Nanobody substitutions against the tellurite resistance protein TerB

The nanobody covered a largely helical surface of the tellurite resistance protein TerB from Xaviernesmea, where alanines and larger nonpolar side chains lay beside several charged ones. All structures and outcomes described here were computed, with effects judged at the predicted interface, and none was measured.

Target sequence: MPTSASPQDALVYVMVMVAAADAVMADPELRRIGHIVRSLPVFDDFTDHRLVRAARDCATLLAGPEGLDITLEVVREALPTRLHETAYALGAELAAADGRLRLEEMRLLDMLRERLGLDRLVCAALDRAAIARSRRAPSQTT

Starting nanobody: QVQLQESGGGLVQAGGSLRLSCAASGSTISNAFMGWYRQAPGKQREFVAISLFSSTAYAGSVKGRFTISRDNAKNTVYLQMNSLEPEDTAVYYCNVIRRLQAYWGQGTQVTVSA

The predicted pose of the binder on its target:
């Protein structure tokens, strides 16, 4: 069954896949995705109802046979080339939310890089920027 | 490796209620996406309900009548089905997505008589 995802839906799919890769960080992830969506110009006309629907649609794709490969291909087909780095950057930002990238999230980001044909050096820089932006202030005692 | 077993299906009259359970074994589902799908005879499997993070979403045809919930201590997801209609007759499948892997149960039959 063909899926006609919008570019905005595809960006949400990337973030949902990152959340699904990390079994440790499930509870606030949709809220975190919502903050990203509300703060970026690529999502200017994107509603909260659309966000929930896109997340459901992504989970439904992931549930099917070959679900991860199919979802990645839907993302590749839906995104114009100029948004490929944006997709990676958003995935990296969500993955790095606690200040580091875990192995499962790194593996997913590498699959995304390969599927979107992105330069390894560019993705390494985006990973580093995401980590740098997510650090907590040193006033925390533990 | 997650193994899923649905239970709680059966025959019920229209307007009645059933509670489906899906017990998981092999791994915890506490941070997994969990959902219910159904397949009526001669139709494709369709989405019913999903628990995503701390949010839930439902198919339009069941919204307000069905409630998905989870009990992480029992490693179990539930579907409370109220105000059942004959059109709800189907095999109901539990689905779990954990670490980007999808797991399915064998299904449980729900039959709603007029």
């Amino acid at each position: 069954m063909p899926t006609s995802a919008s570019p905005q839906d595809a960006l949400v799919y990337v973030m949902v896949m990152v959340a699904a890769a990390d079994a440790v960080m499930a509870d606030p992830e949709l809220r975190r995705i919502g903050h990203i969506v509300r703060s970026l110009p690529v999502f200017d006309d994107f509603t909260d109802h659309r966000l929930v629907r896109a997340a459901r649609d992504c989970a439904t794709l992931l549930a099917g046979p070959e679900g991860l490969d199919i979802t990645l291909e839907v993302v590749r087909e839906a995104l114009p080339t100029r948004l490929h780095e944006t997709a990676y950057a958003l995935g990296a930002e969500l993955a790095a939310a606690d200040g580091r990238l875990r192995l499962e999230e790194m593996r997913l980001l590498d699959m995304l890089r390969e599927r979107l044909g992105l330069d390894r050096l560019v993705c390494a820089a985006l990973d580093r920027a995401a980590i740098a932006r997510s650090r907590r202030a040193p006033s925390q005692t533990t | 490796q997650v193994q899923l077993q649905e239970s709680g299906g059966g025959l019920v009259q229209a307007g009645g209620s059933l509670r489906l359970s899906c017990a998981a074994s092999g791994s915890t589902i506490s941070n997994a996406f969990m959902g219910w799908y159904r397949q009526a005879p001669g139709k494709q499997r369709e989405f019913v309900a999903i628990s995503l993070f701390s949010s839930t979403a439902y198919a339009g045809s069941v919204k307000g009548r069905f409630t998905i919930s989870r009990d992480n201590a029992k490693n179990t997801v539930y579907l409370q089905m109220n105000s059942l209609e004959p059109e709800d007759t189907a095999v109901y499948y539990c689905n779990v997505i954990r670490r980007l892997q999808a797991y399915w149960g064998q299904g449980t039959q729900v039959t709603v008589s007029a």

Residues were numbered sequentially along each chain, without an antibody numbering scheme. Each round altered the parent sequence, meaning the best binder so far, and was compared with it.

The first round combined I29F in CDR1, where the isoleucine had no stable contact, with S55R in CDR2, where the serine grazed target L30. The predicted change in binding was an increase, and the variant became the parent sequence. Binder R55 packed on target L30 and formed a salt bridge with target D48, while binder F29 made no stable contact. The arginine was the likelier contributor, although neither substitution was tested alone.

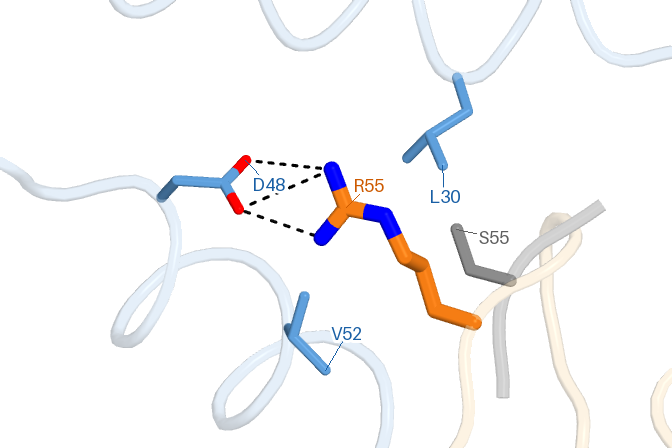
S55R beside target L30, D48 and V52, with the old side chain gray, the new one orange and target residues blue. Dashes in these pictures mark polar contacts in a single prediction; the text follows the consensus of the predictions, so the two can differ.

The second round introduced F33L in CDR1 with F53V and S54N in CDR2. Both phenylalanines had packed on target V16 and M25, among others, and the serine had hydrogen-bonded to target D27. Predicted binding weakened sharply. No reliable pose emerged, perhaps because smaller side chains left the nonpolar patch underfilled.

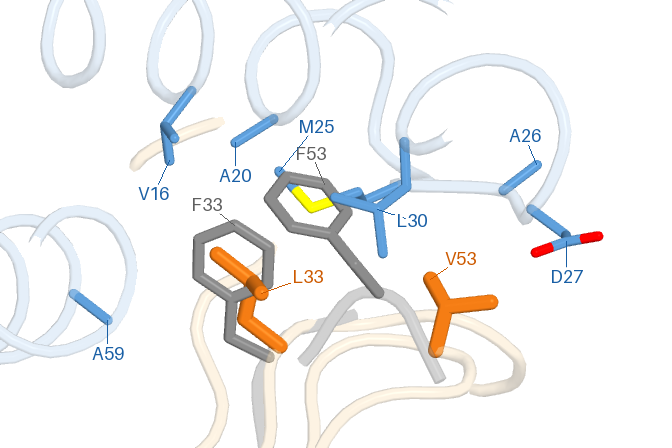
F53V and F33L near target V16, A20, M25, L30 and A59.

The third round tested S54A alone, removing the hydroxyl that bonded to target D27. The binder was expected to bind about as tightly. The alanine made no stable contact, so the hydrogen bond appeared dispensable.

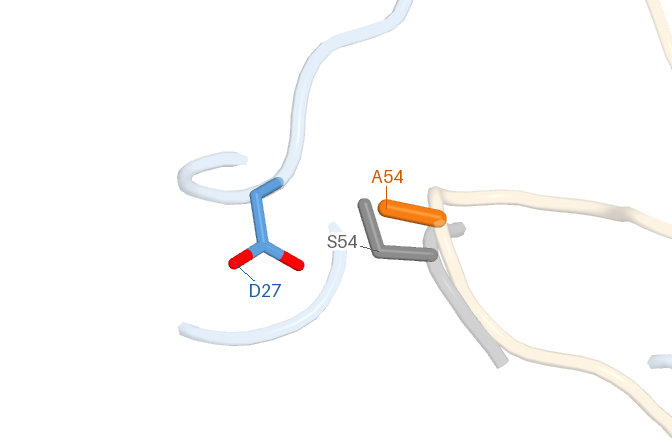
S54A beside target D27.

The fourth round paired F33W, at the ring lying on target V16, A20, M25 and A59, with N95R, at a CDR3 residue that brushed target A63. The computed effect was a large decrease in binding. The complex could not be modelled with confidence, and either larger side chain may have crowded the interface.

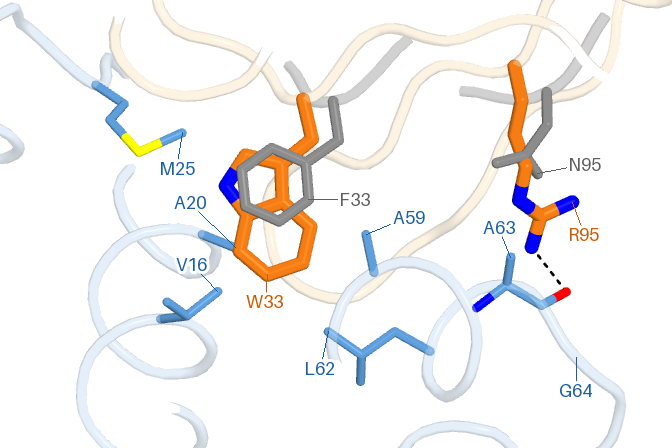
F33W and N95R near target V16, A20, A59 and A63.

The fifth round made A57D in CDR2, where the alanine packed on target R56. Predicted binding improved, and the substitution was carried forward. The aspartate kept that packing and added a salt bridge to the arginine, while binder Y58 gained a backbone hydrogen bond to it. Charge complementarity was the probable reason.

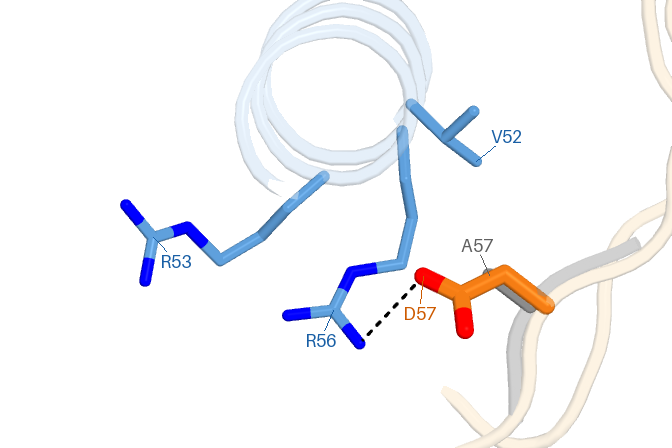
A57D with target V52, R53 and R56.

The sixth round combined N95F and I97M in CDR3. The asparagine had grazed target A63, and the isoleucine had packed on target A59, L62 and A63. The variant was expected to bind much less tightly. Binder F95 packed on target A63, but binder M97 retained only target L62, and the hydrogen bond from binder Y58 disappeared. Added bulk or the loss of a compact branched side chain may have spoiled the fit.

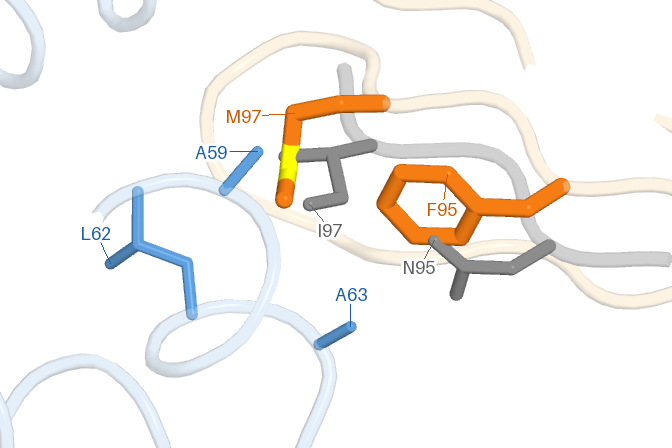
I97M and N95F against target A59, L62 and A63.

The seventh round introduced N31G, I97V and R98L. In CDR1, the asparagine had hydrogen-bonded to the backbone of target A23 and packed on target A23 and M25. The isoleucine had covered target A59, L62 and A63, and the arginine had brushed target A20 and A23. Predicted binding showed essentially no change. The valine still packed on target L62 and A63, while the glycine and leucine made only glancing contacts, suggesting that the lost interactions were minor or offset.

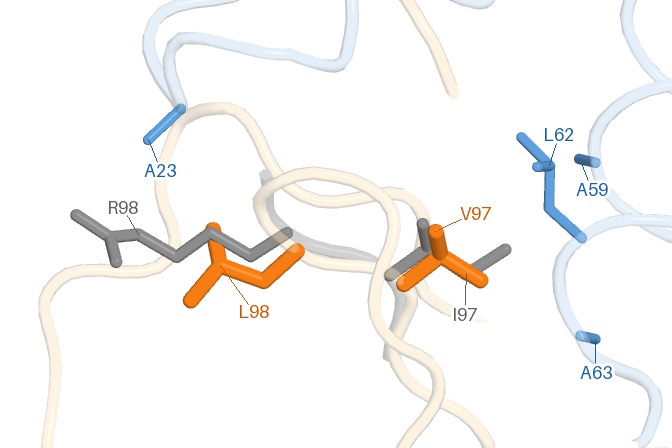
I97V and R98L near target A23, A59, L62 and A63.

The eighth round tried N31V and R98Y, again replacing two residues beside target A23. Modelled binding held steady. The valine had no stable contact and the tyrosine packed on target A23, so this edge of the interface seemed tolerant.

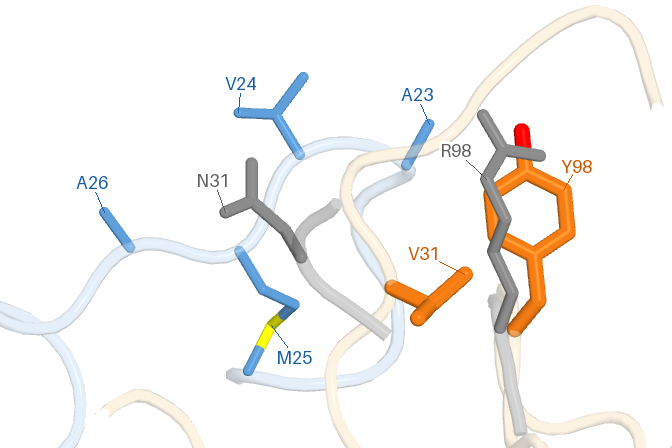
N31V and R98Y beside target A23, V24, M25 and A26.

The ninth round combined F33Y, F53Y and S54N. Binder F33 had packed on target V16, A20 and A59, binder F53 on target V16, A19, E29 and L30, and the serine had grazed target D27. Much looser binding was expected. Binder Y33 hydrogen-bonded to the backbone of target V16 but lost target A59, binder Y53 kept only target E29, and the asparagine had no stable contact. The ring hydroxyls probably suited this nonpolar patch poorly, although a cost from S54N could not be excluded.

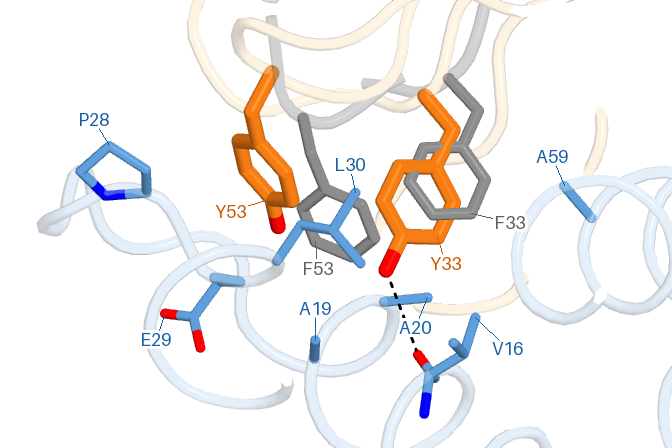
F53Y and F33Y among target V16, A19, A20, E29, L30 and A59.

The tenth round made D57T, replacing the salt-bridge partner of target R56. The predicted effect on binding was a large decrease. The threonine still packed on the arginine, but the salt bridge was gone, as were hydrogen bonds from binder Y58 to target R56 and binder Y37 to target T60. Together with A57D, this pointed to the value of a negative charge here.

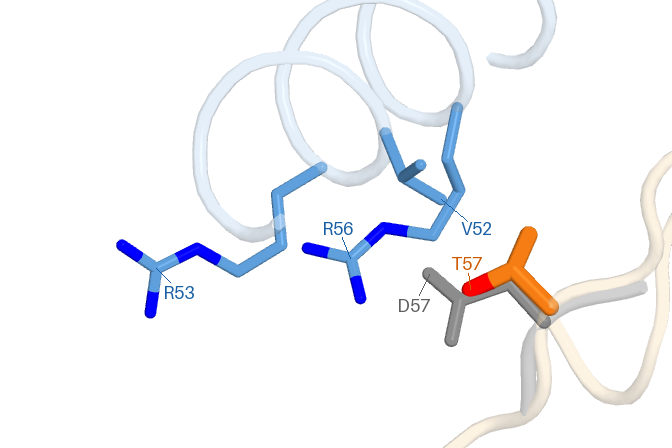
D57T with target V52, R53 and R56.

The eleventh round tested R98M, at the arginine that brushed target A20 and A23. Predicted binding stayed level. The methionine packed on target A23, apparently to little benefit.

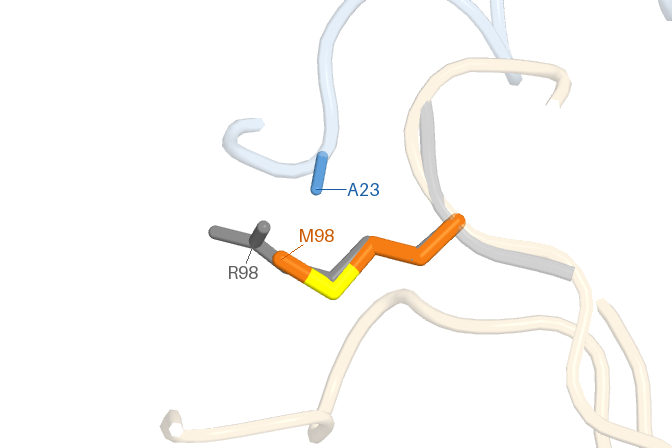
R98M beside target A23.

The twelfth round introduced L52I in CDR2 with R98T and R99F in CDR3. The leucine had packed on target A55, binder R98 had grazed target A20 and A23, and binder R99 had shared a backbone hydrogen bond with target A20. The variant was expected to bind less tightly. The isoleucine added target R56, the threonine grazed target A20, and the phenylalanine kept the backbone bond while packing on target D22, A23 and E104. Binder F53 lost target E29, but the contacts did not clearly explain the decline.

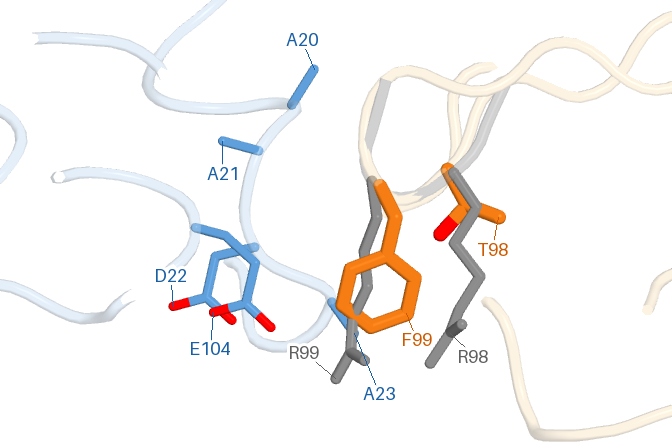
R99F and R98T near target A20, D22, A23 and E104.

The thirteenth round isolated N31G, removing the side chain that touched target A23 and M25. The computed change in binding was negligible. The glycine only skimmed target M25, implying that the asparagine contributed little overall.

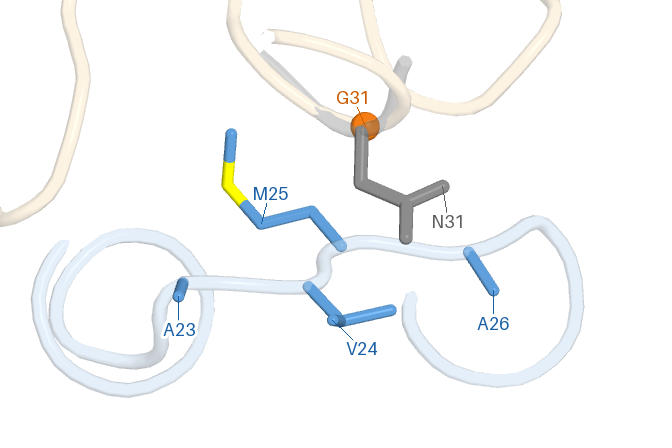
N31G beside target A23, V24, M25 and A26.

The fourteenth round paired N31D, at the same asparagine, with A102E, at a CDR3 alanine packed on target A63. Predicted binding weakened greatly, and no dependable pose was found. Since binder position 31 had tolerated glycine and valine, a glutamate forced against target A63 was a plausible cause, but the aspartate's charge might also have been responsible.

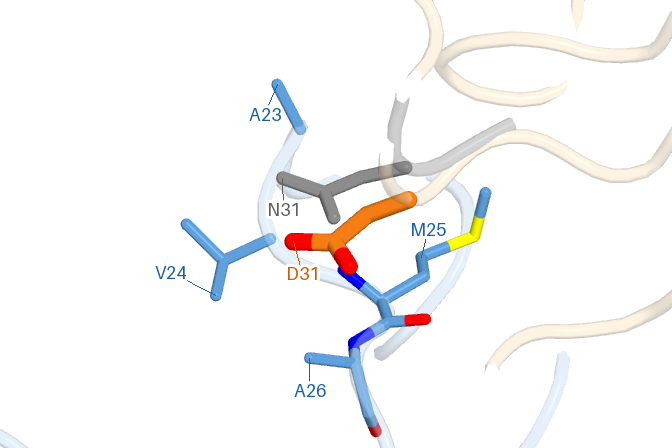
N31D laid onto the parent's pose near target A23, V24, M25 and A26.

The fifteenth round made S30T at a CDR1 residue with no stable contact. The binder was expected to hold about as tightly. The threonine likewise stayed off the target, which probably explained the result.

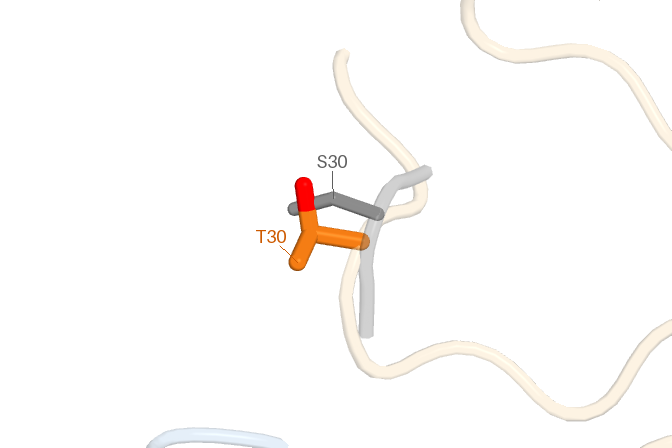
S30T, with no target residue close enough to be drawn.

The sixteenth round combined L52W, R55I and L100Y. Binder L52 had packed on target A55, and binder R55 had touched target L30 and, in this parent's model, formed a salt bridge with target D27. In CDR3, binder L100 had nestled among target M17, A20, A21, L62, L68 and L108. The predicted change was a steep decrease in binding. The tryptophan reached target V16 and A19, which may have displaced binder F53 from target A19 and E29. The isoleucine could form no salt bridge, and the tyrosine hydrogen-bonded to the backbone of target M17 but lost target L62. Any of the three could have contributed.

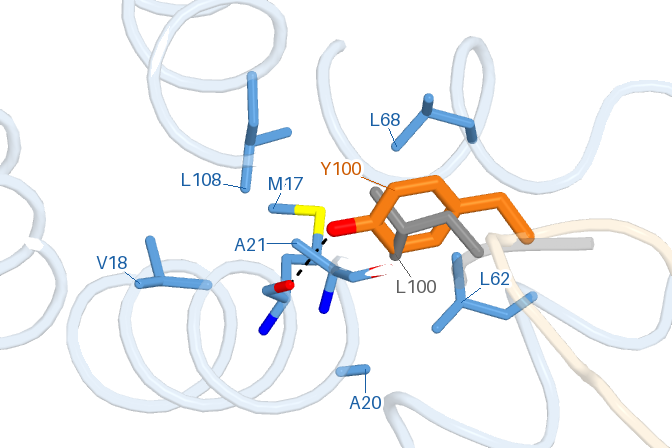
L100Y among target M17, A20, A21, L62, L68 and L108.

The seventeenth round brought together S30T, N31G and R98L. The serine had lacked stable contacts, the asparagine had touched target A23 and M25, and the arginine had brushed target A20 and A23. Predicted binding improved, and the variant became the parent sequence. All three new residues grazed target A23, the threonine and glycine also grazed target A26, and binder D57 packed on target V52. These contacts did not explain the gain, which seemed to depend on the combination, since S30T and N31G had each been neutral alone.

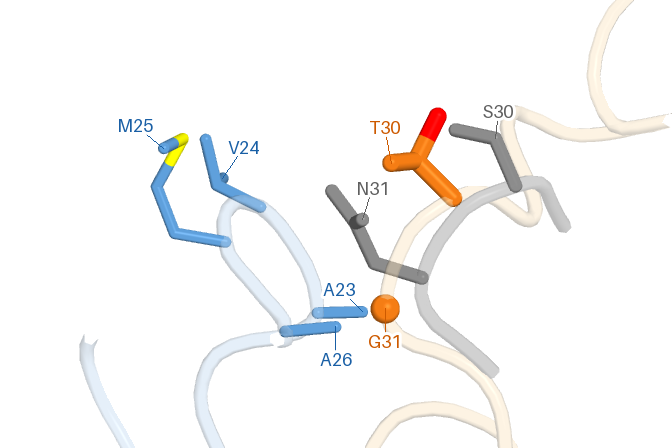
N31G and S30T beside target A23, V24, M25 and A26.

This variant was the best overall, carrying I29F, S30T, N31G, S55R, A57D and R98L. Its interface was modelled with confidence, and its predicted binding was far stronger than that of the starting nanobody.

Final nanobody: QVQLQESGGGLVQAGGSLRLSCAASGSTFTGAFMGWYRQAPGKQREFVAISLFSRTDYAGSVKGRFTISRDNAKNTVYLQMNSLEPEDTAVYYCNVILRLQAYWGQGTQVTVSA

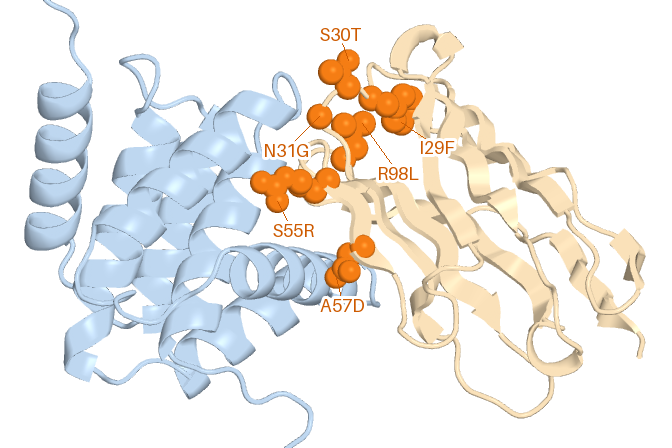
The final complex, with the target pale blue, the binder pale orange and side chains that differ from the start as orange spheres.

Overall, the predictions favored a closely fitted nonpolar core flanked by complementary charges. The core placed binder F33 and F53 over target V16 and its neighbors, binder L100 in the pocket around target M17, L68 and L108, and binder I97 and A102 against target A63. Framework residues Y37 and W104 added hydrogen bonds to target T60 and A63. The clearest preference was for aspartate at binder position 57, facing target R56, with less direct support for arginine at binder position 55, near target D48 or D27. Binder positions 30, 31, 54 and 98 accepted uncharged replacements. The predictions argued against removing either salt bridge, resizing or hydroxylating the two core phenylalanines, and adding bulk or charge beside target A63, although most of these warnings rested on substitutions made in groups.